The binder, an antibody Fv, covered a surface of 4a-hydroxytetrahydrobiopterin dehydratase from a Gammaproteobacteria bacterium where a helix lies beside several strands and their connecting loops. All structures and binding effects described here were computed, not measured.

Target sequence: MTALADRDIEPLSKASKSPSTEEIKELLNEIPSWKVNYSIDGKYYYLERKFKCSAYPAVISFHNQVAELAETVQHHPEMITEYHYLTVKWWSHSVGGLHVNDFIMAAKCDQIHNTV

Starting design: VH: QVQLVQSGAEVKKPGASVKVSCKASGYKFDRFAVSWVRQAPGQGIEWMGWIVNKLELFNYAQKVQGRVTMTTDRSTSTAYMDLRSLRSDDTAVYYCARSKVSISVNGDWDVSMDVWGQGTTVTVSS VL: DVVMTQSPLSLPVTLGQPASISCRSSQSLLDDWDDILLNWFQQRPGQSPRRLIYKASNRASGVPDRFSGSGSGTDFTLKISRVEAEDVGFYYCMQTLTSPPTFGGGTKVEIK

Co-folded model of the target and the binder:
């Protein structure tokens, strides 16, 4: 069984679907520090984690590594930088919410953070 | 104004079932979860479970697992708690409360309980 | 389950005087987000509970500023700076860090 962080993201199409409730529970077990939240505008669910970093240069370095990954795979997050924190949010426009790719990217963010 | 209005008091015999309703108004029902708790006479508050209104995702307390079903009807903005195989120690006031949706494995599903219903007294006696 | 212990169980108070209620958890309530997942609820006689404090120290909307929460780790305090007659009732702490969410046993506040 391939860990989420080691999986390639899947191509999206009109047939792509959000994971079922049970699938979401299983996927969250692999990214236990992430939350599923509902957007302020009431339109979609998203994954969110607030990462604590040692200092602002570490926040920027982590941000840039996530941004480079996102551009490479062509799936992009929302990110908020603060003095000691990077908040990262994942969701997929194509399904209007959560797709398995968002969980894969969350796991890759965890992997990046563990190395900085 | 944000409001949760519950169904009226129930008197039941052991072995029966009860279904308590909780009608929401004044907010976007789909954006939230409903939590259920109960308070036995002279006792503290005990959590029973919650349901995320739009996702139909639920979580129940272990001691009522298998006897409880929580559902919602999004068209009427109403949550329901159905408790089966009633026992005398199920006698309590049952409350619904609004909770935001913020779900993680590390913590419990977020149980903010910022707005509460008025309570429904359920009495189980022979 | 996380055990929440409140003290005192009963707190007779004098109108206009301060009051303080203690809550202790069996483990730290700090989450990975640096939030302290401790709540305080008030239940007036014959009424449903209402939330007073969330995340240990934040007043909920519409709660008078005479109510304040403090604490960290495992020890938490709810304070009422000047008790009013309407403050009579039960007060409960609740943790939401781990499943299941658990409540303290309650503290009865009554006027002497």
């Amino acid at each position: 069984m391939t860990a989420l962080a080691d999986r390639d993201i899947e191509p999206l199409s009109k047939a792509s679907k959000s994971p079922s409730t049970e699938e979401i529970k299983e996927l969250l077990n692999e990214i236990p520090s992430w939350k599923v939240n509902y957007s302020i505008d009431g339109k979609y669910y998203y994954l969110e984690r607030k990462f604590k970093c040692s200092a602002y240069p570490a926040v920027i370095s982590f941000h840039n590594q996530v941004a480079e990954l996102a551009e490479t795979v062509q799936h992009h997050p929302e990110m908020i930088t603060e003095y000691h924190y990077l908040t990262v949010k994942w969701w997929s426009h194509s399904v209007g919410g959560l797709h398995v790719n968002d969980f894969i990217m969350a796991a890759k963010c965890d992997q990046i953070h563990n190395t900085v | 104004q944000v409001q949760l209005v519950q169904s009226g008091a129930e008197v039941k015999k052991p072995g029966a079932s009860v279904k308590v309703s909780c009608k929401a108004s004044g907010y976007k029902f789909d954006r939230f979860a409903v939590s259920w708790v109960r308070q036995a006479p002279g006792q503290g508050i005990e959590w029973m479970g919650w349901i995320v209104n739009k996702l139909e995702l639920f979580n129940y307390a272990q001691k009522v697992q298998g006897r409880v079903t929580m559902t919602t009807d999004r068209s009427t903005s109403t949550a329901y708690m159905d408790l089966r195989s009633l026992r005398s120690d199920d006698t309590a006031v049952y409350y619904c409360a609004r909770s935001k949706v913020s779900i993680s494995v590390n913590g419990d599903w977020d149980v903010s309980m910022d707005v509460w219903g008025q309570g429904t007294t359920v009495t189980v006696s022979s | 389950d996380v055990v929440m212990t409140q003290s005192p169980l009963s707190l007779p108070v004098t109108l206009g005087q301060p009051a303080s209620i203690s809550c202790r958890s069996s483990q730290s309530l700090l989450d990975d987000w640096d939030d302290i997942l401790l709540n305080w609820f008030q239940q007036r006689p014959g009424q449903s509970p209402r939330r007073l404090i969330y995340k240990a120290s934040n007043r909920a909307s519409g709660v008078p500023d005479r109510f304040s929460g403090s604490g960290s780790g495992t020890d938490f305090t709810l304070k009422i700076s000047r008790v009013e007659a309407e403050d009579v009732g039960f007060y409960y702490c609740m943790q939401t860090l781990t499943s299941p969410p658990t409540f303290g046993g309650g503290t009865k506040v009554e006027i002497k």

Numbering is sequential along each chain. Binder residues are marked VH or VL, and unmarked residues are the target's. Each mutant was compared with the baseline, the best design up to that point.

## VH Lys54Tyr and Phe58Ser

In CDR-H2, VH Lys54 had hydrogen-bonded to Tyr38 and rested against Tyr38 and Tyr45, while VH Phe58 only grazed Lys25. Replacing them with tyrosine and serine was predicted to be neutral, and the baseline stood. VH Tyr54 touched only Tyr38, and VH Ser58 made no steady contact. Hydrogen bonds from VH Arg31 and VH Leu55 were also lost, so the contacts did not explain the tie.

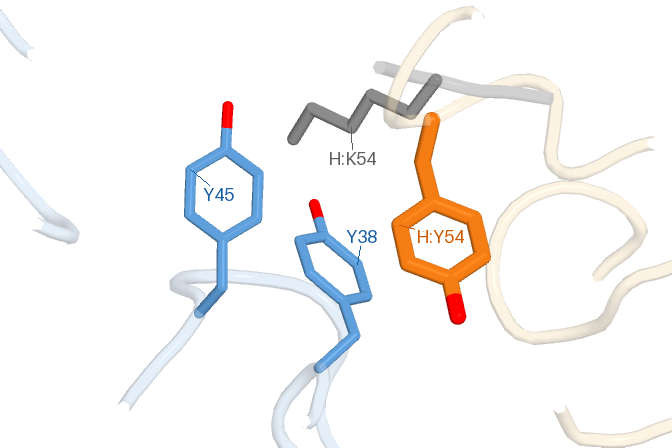
VH Lys54Tyr with Tyr38 and Tyr45, showing the old side chain in gray, the new in orange and target residues in blue. These views use one predicted model apiece and draw its polar contacts as dashes; the description keeps to bonds found in a majority of the models.

## VH Ser104Glu

VH Ser104, in CDR-H3, had lain against Lys35. With glutamate there, the modelled interface deteriorated, and the edit was dropped. No reliable pose emerged. An acid might seem suited to a neighbouring lysine, but its length may have been hard to accommodate.

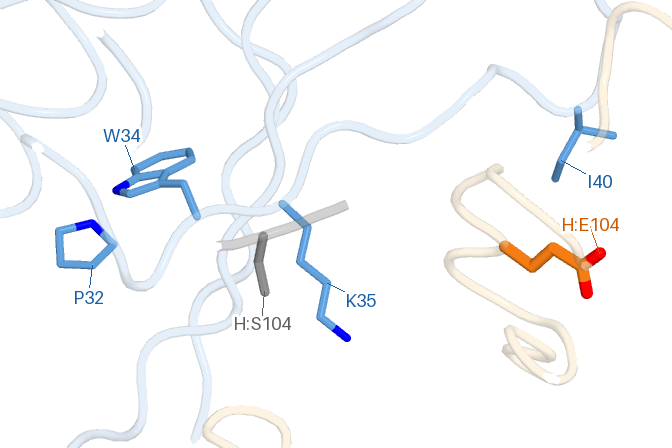
VH Ser104Glu laid onto the baseline pose, with Pro32, Trp34, Lys35 and Ile40.

## VH Lys54Phe

Phenylalanine replaced VH Lys54, the partner of Tyr38 and Tyr45. The predicted effect was neutral, leaving the baseline unchanged. The ring met Gly42 and Lys43 instead, and the VH Ala33 backbone gained a hydrogen bond to Tyr38 while that from VH Leu55 to Thr21 disappeared. Gains and losses may have cancelled.

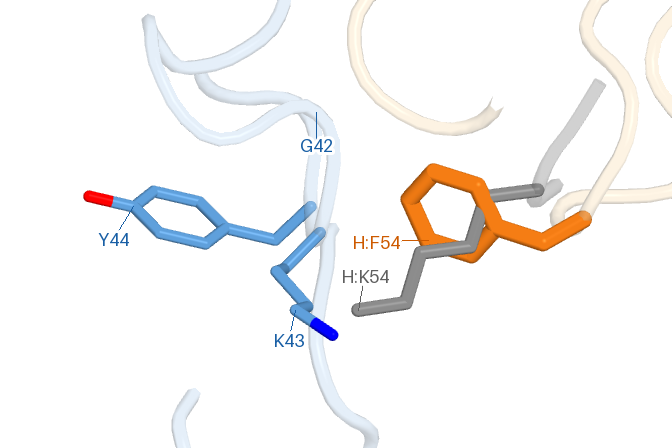
VH Lys54Phe with Gly42, Lys43 and Tyr44, the old binder laid onto the new pose.

## VH Leu55Asp, Leu57Thr and Ser104Arg with VL Asp31Thr

VH Leu55 had touched Tyr45 and bonded to Thr21 through its backbone, and VH Leu57 had lain against Thr21 and Lys25. VH Ser104 contacted Lys35, which VL Asp31 only brushed. The four edits together were predicted to be deleterious and were discarded. The mutant could not be placed with confidence. Losing two hydrophobic side chains or putting arginine beside Lys35 could have been responsible, but neither was isolated.

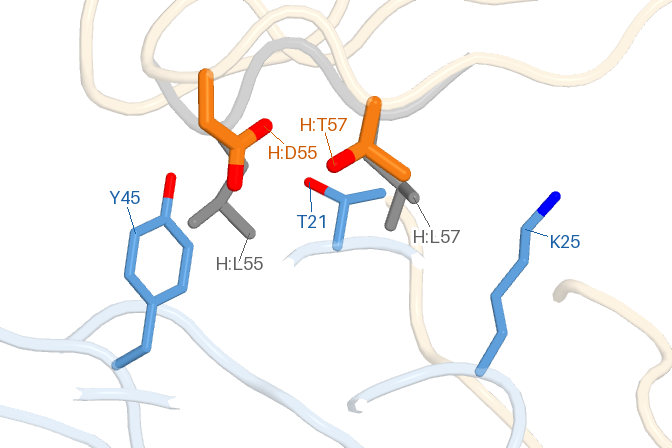
VH Leu55Asp and Leu57Thr laid onto the baseline pose, with Thr21, Lys25 and Tyr45.

## VH Leu57Phe with VL Trp33Asp

VH Leu57 had covered Thr21 and Lys25, and VL Trp33, in CDR-L1, had spanned Lys35, Glu48, Arg49 and Lys50. This pair of edits was predicted to be neutral and was not kept. The pose was uncertain, so the tie said little about either side chain.

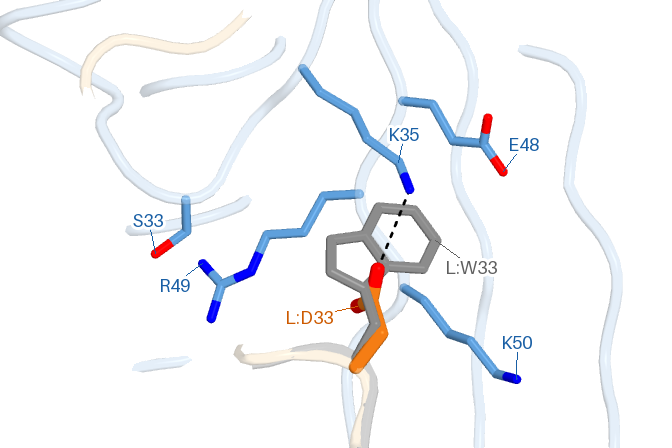
VL Trp33Asp with Ser33, Lys35, Glu48, Arg49 and Lys50.

## VL Trp33Val

Valine alone replaced the broad ring that lay across Lys35 and Glu48 to Lys50. The modelled interface improved, and this mutant became the baseline. VL Val33 nestled against Lys50 and Tyr85 and formed a backbone hydrogen bond to Tyr85, although VH Lys54 lost its hold on Tyr38. A compact hydrophobic side chain probably let the loop's backbone approach the strands.

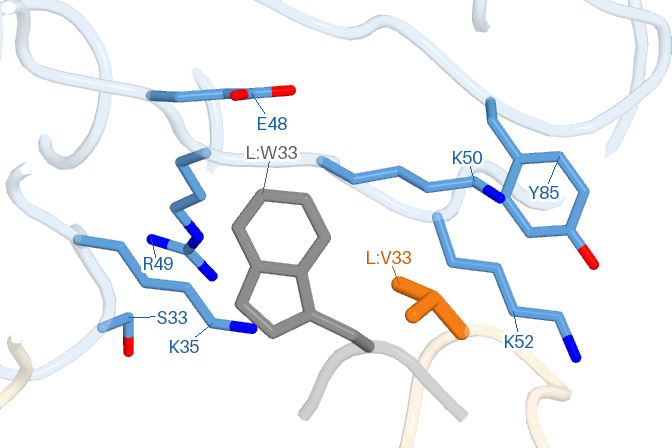
VL Trp33Val with Ser33, Lys35, Glu48, Arg49, Lys50, Lys52 and Tyr85.

## VH Lys54Asn, Leu55Phe, Glu56Asp and Val101Thr

VH Lys54 and VH Leu55 both touched Tyr45, the latter also bonding to Thr21. VH Glu56 had no steady partner, and VH Val101 lay against Tyr38 and Tyr45. The modelled interface neither improved nor deteriorated, so the baseline stayed. VH Asn54 hydrogen-bonded to Tyr45, VH Phe55 reached Thr21, Ile24 and Tyr45, and the VH Asp56 backbone bonded to Lys25. The more polar VH Thr101 only skimmed the tyrosines, perhaps offsetting those gains.

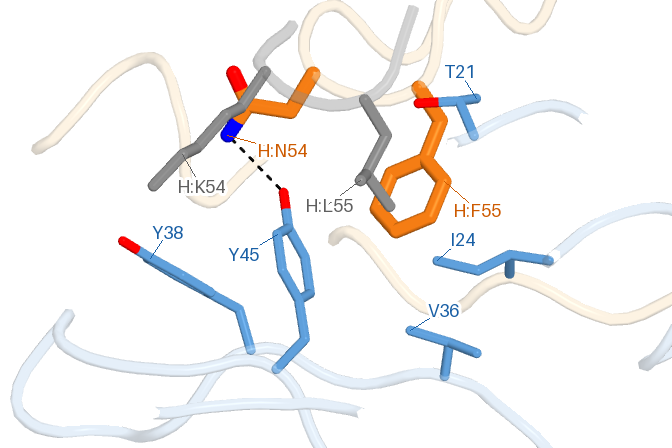
VH Leu55Phe and Lys54Asn with Thr21, Ile24, Val36, Tyr38 and Tyr45.

## VH Ser104Thr

In this baseline, VH Ser104 made only glancing contact with Pro32, Trp34 and Lys35. Adding a methyl group was predicted to be deleterious, and serine was retained. VH Thr104 and VH Ser102 both gained contact with Lys35, so the contacts did not explain the decline. Together with the glutamate result, it suggested little tolerance for anything larger than serine.

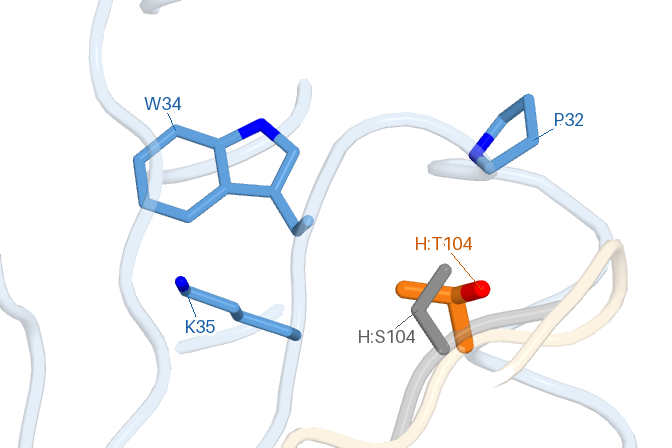
VH Ser104Thr with Pro32, Trp34 and Lys35.

## VH Lys54Tyr, Leu55Phe, Ile103Val and Val105Ala

VH Lys54 and VH Leu55 still rested on Tyr45. In CDR-H3, VH Ile103 touched Val36 and paired with its backbone, while VH Val105 met Leu28, Asn29 and Pro32. The combination was predicted to be beneficial, and all four edits were carried forward.

VH Tyr54 stayed on Tyr45, and VH Phe55 spread over Thr21, Ile24, Val36 and Tyr45. VH Val103 kept the backbone bond, and VH Ala105 kept Leu28 and Pro32. Elsewhere, VH Phe32 reached Ile40, though VH Glu56 came near the like-charged Glu22. Trimming CDR-H3 may have made room for the phenylalanine on this largely hydrophobic patch. No single edit could be credited, and both CDR-H2 edits had appeared in neutral mutants.

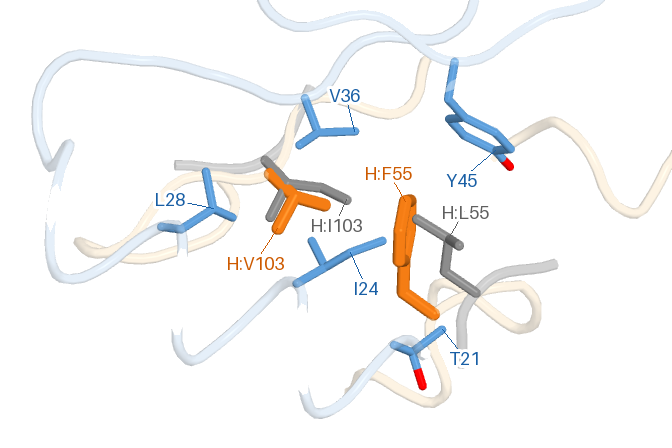
VH Leu55Phe and Ile103Val with Thr21, Ile24, Leu28, Val36 and Tyr45.

## VL Ala60Tyr

VL Ala60, in CDR-L2, had no steady contact with the target. Tyrosine there was predicted to be neutral and was not adopted. It found no partner either, presumably because it lay too far away.

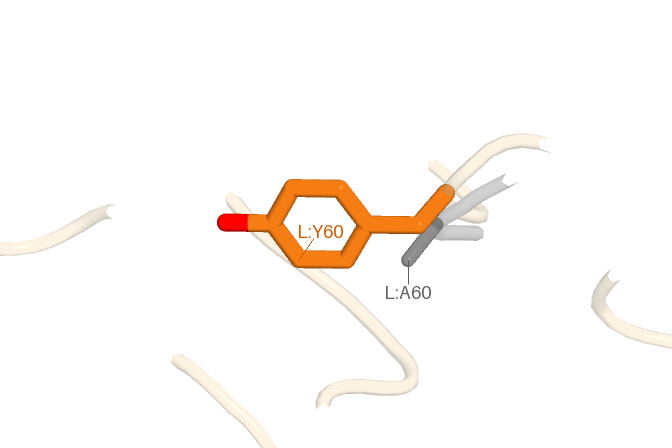
VL Ala60Tyr, with no target residue close enough to draw.

## VH Tyr54Thr, Ser102Tyr, Ala105Ile and Asn106Glu

VH Tyr54 had rested on Tyr45, and VH Ser102 had hydrogen-bonded to Asn37. VH Ala105 touched Leu28 and Pro32, and VH Asn106 grazed Pro32. The modelled interface deteriorated sharply, and the baseline was kept.

VH Thr54 hydrogen-bonded to Tyr45, VH Ile105 added Asn29, and VH Glu106 pressed on Pro32. However, VH Tyr102 lay against Lys35 and Asn37 without the serine's hydrogen bond. Lys50 also lost a salt bridge from VL Asp35 and a backbone bond from VL Val33. A bulkier CDR-H3 may have disturbed the seating of VL, though the edits were not separated.

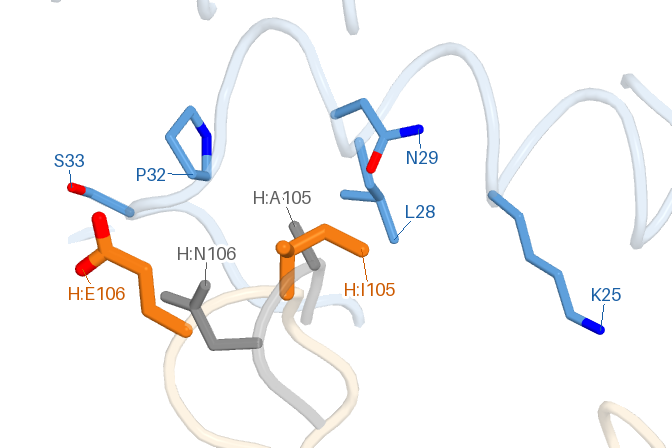
VH Ala105Ile and Asn106Glu with Lys25, Leu28, Asn29, Pro32 and Ser33.

## VH Val52Tyr with VL Leu37Tyr

Neither VH Val52 in CDR-H2 nor VL Leu37 in CDR-L1 had held a steady contact. With tyrosine at both, the modelled interface improved, giving a new baseline. VH Tyr52 hydrogen-bonded to Tyr45, VL Tyr37 brushed Lys35, and VH Ser102 gained contact with Lys35. The longer, hydroxyl-bearing side chains may have bridged gaps the old ones could not, but their separate contributions were unknown.

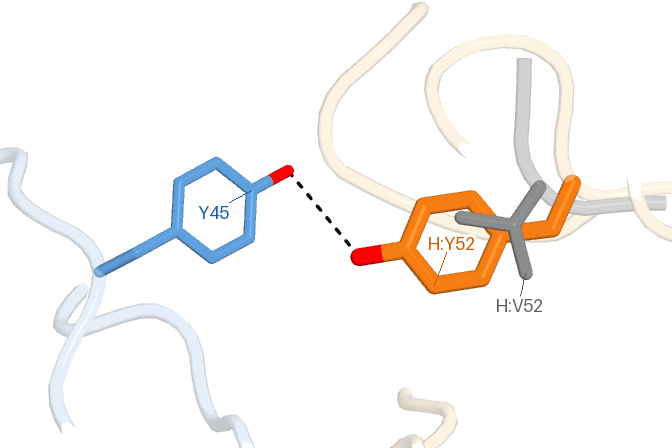
VH Val52Tyr with Tyr45.

## VH Arg31Trp, Tyr54His and Phe55Tyr with VL Asp32Gly

VH Arg31, in CDR-H1, had lain against Tyr38 and Tyr45. VH Tyr54 and VH Phe55 shared Thr21 and Tyr45, the latter also touching Ile24 and bonding to Lys25 through its backbone. VL Asp32 grazed Lys52. These edits were predicted to be strongly deleterious, and none was kept.

The pose shifted. VH Trp31 lay along Ile40 to Gly42, VH His54 moved to Tyr38, and VH Tyr55 retained only Tyr45, while VL Gly32 still grazed Lys52. VH Tyr52 lost its hydrogen bond. The edits probably acted in some combination to pull CDR-H2 off the helix.

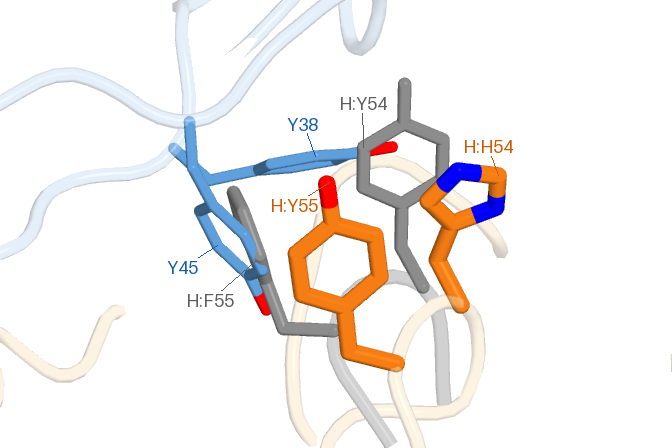
VH Phe55Tyr and Tyr54His with Tyr38 and Tyr45, the old binder laid onto the new pose.

## VL Ala60Tyr on the updated baseline

VL Ala60, still without a partner, was again changed to tyrosine. The prediction was neutral, and alanine stayed. As before, the ring made no steady contact.

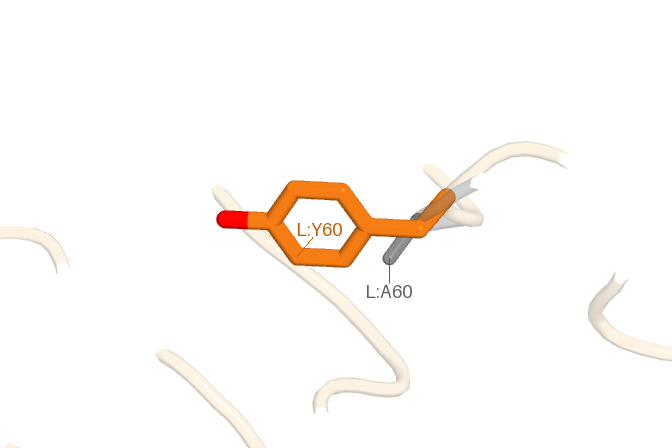
VL Ala60Tyr, with no target residue near enough to be shown.

## What the predictions favored

The best design carried VH Val52Tyr, Lys54Tyr, Leu55Phe, Ile103Val and Val105Ala with VL Trp33Val and Leu37Tyr. Its modelled interface was confidently placed and greatly improved over the start.

Final design: VH: QVQLVQSGAEVKKPGASVKVSCKASGYKFDRFAVSWVRQAPGQGIEWMGWIYNYFELFNYAQKVQGRVTMTTDRSTSTAYMDLRSLRSDDTAVYYCARSKVSVSANGDWDVSMDVWGQGTTVTVSS VL: DVVMTQSPLSLPVTLGQPASISCRSSQSLLDDVDDIYLNWFQQRPGQSPRRLIYKASNRASGVPDRFSGSGSGTDFTLKISRVEAEDVGFYYCMQTLTSPPTFGGGTKVEIK

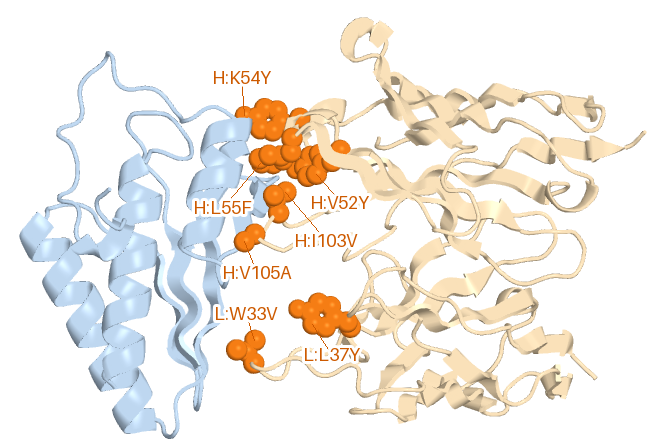
The final complex, with the target in pale blue, the binder in pale orange and side chains differing from the start as orange spheres.

Around Thr21, Ile24 and Tyr45, the predictions favored aromatic side chains, with phenylalanine at VH 55, tyrosine at VH 54 and a hydrogen-bonding tyrosine at VH 52. VH Arg31 and VH Phe32 extended this cover to Tyr38 and Ile40. Along Lys35 to Asn37, they favored a compact CDR-H3, with serines at VH 102 and 104, a backbone bond from VH Val103 to Val36, and VH Ala105 against Pro32. The target's lysines were met by acids, with VH Asp108 at Lys35, VL Asp35 at Lys50 and VL Asp34 at Lys52 and Tyr85. Beside these, valine was preferred to tryptophan at VL 33.

The predictions argued against enlarging VH Ser104. Less certainly, since those edits came in groups, they disfavored added bulk elsewhere in CDR-H3 and more polar side chains at VH 55. Tyrosine at the distant VL 60 offered nothing.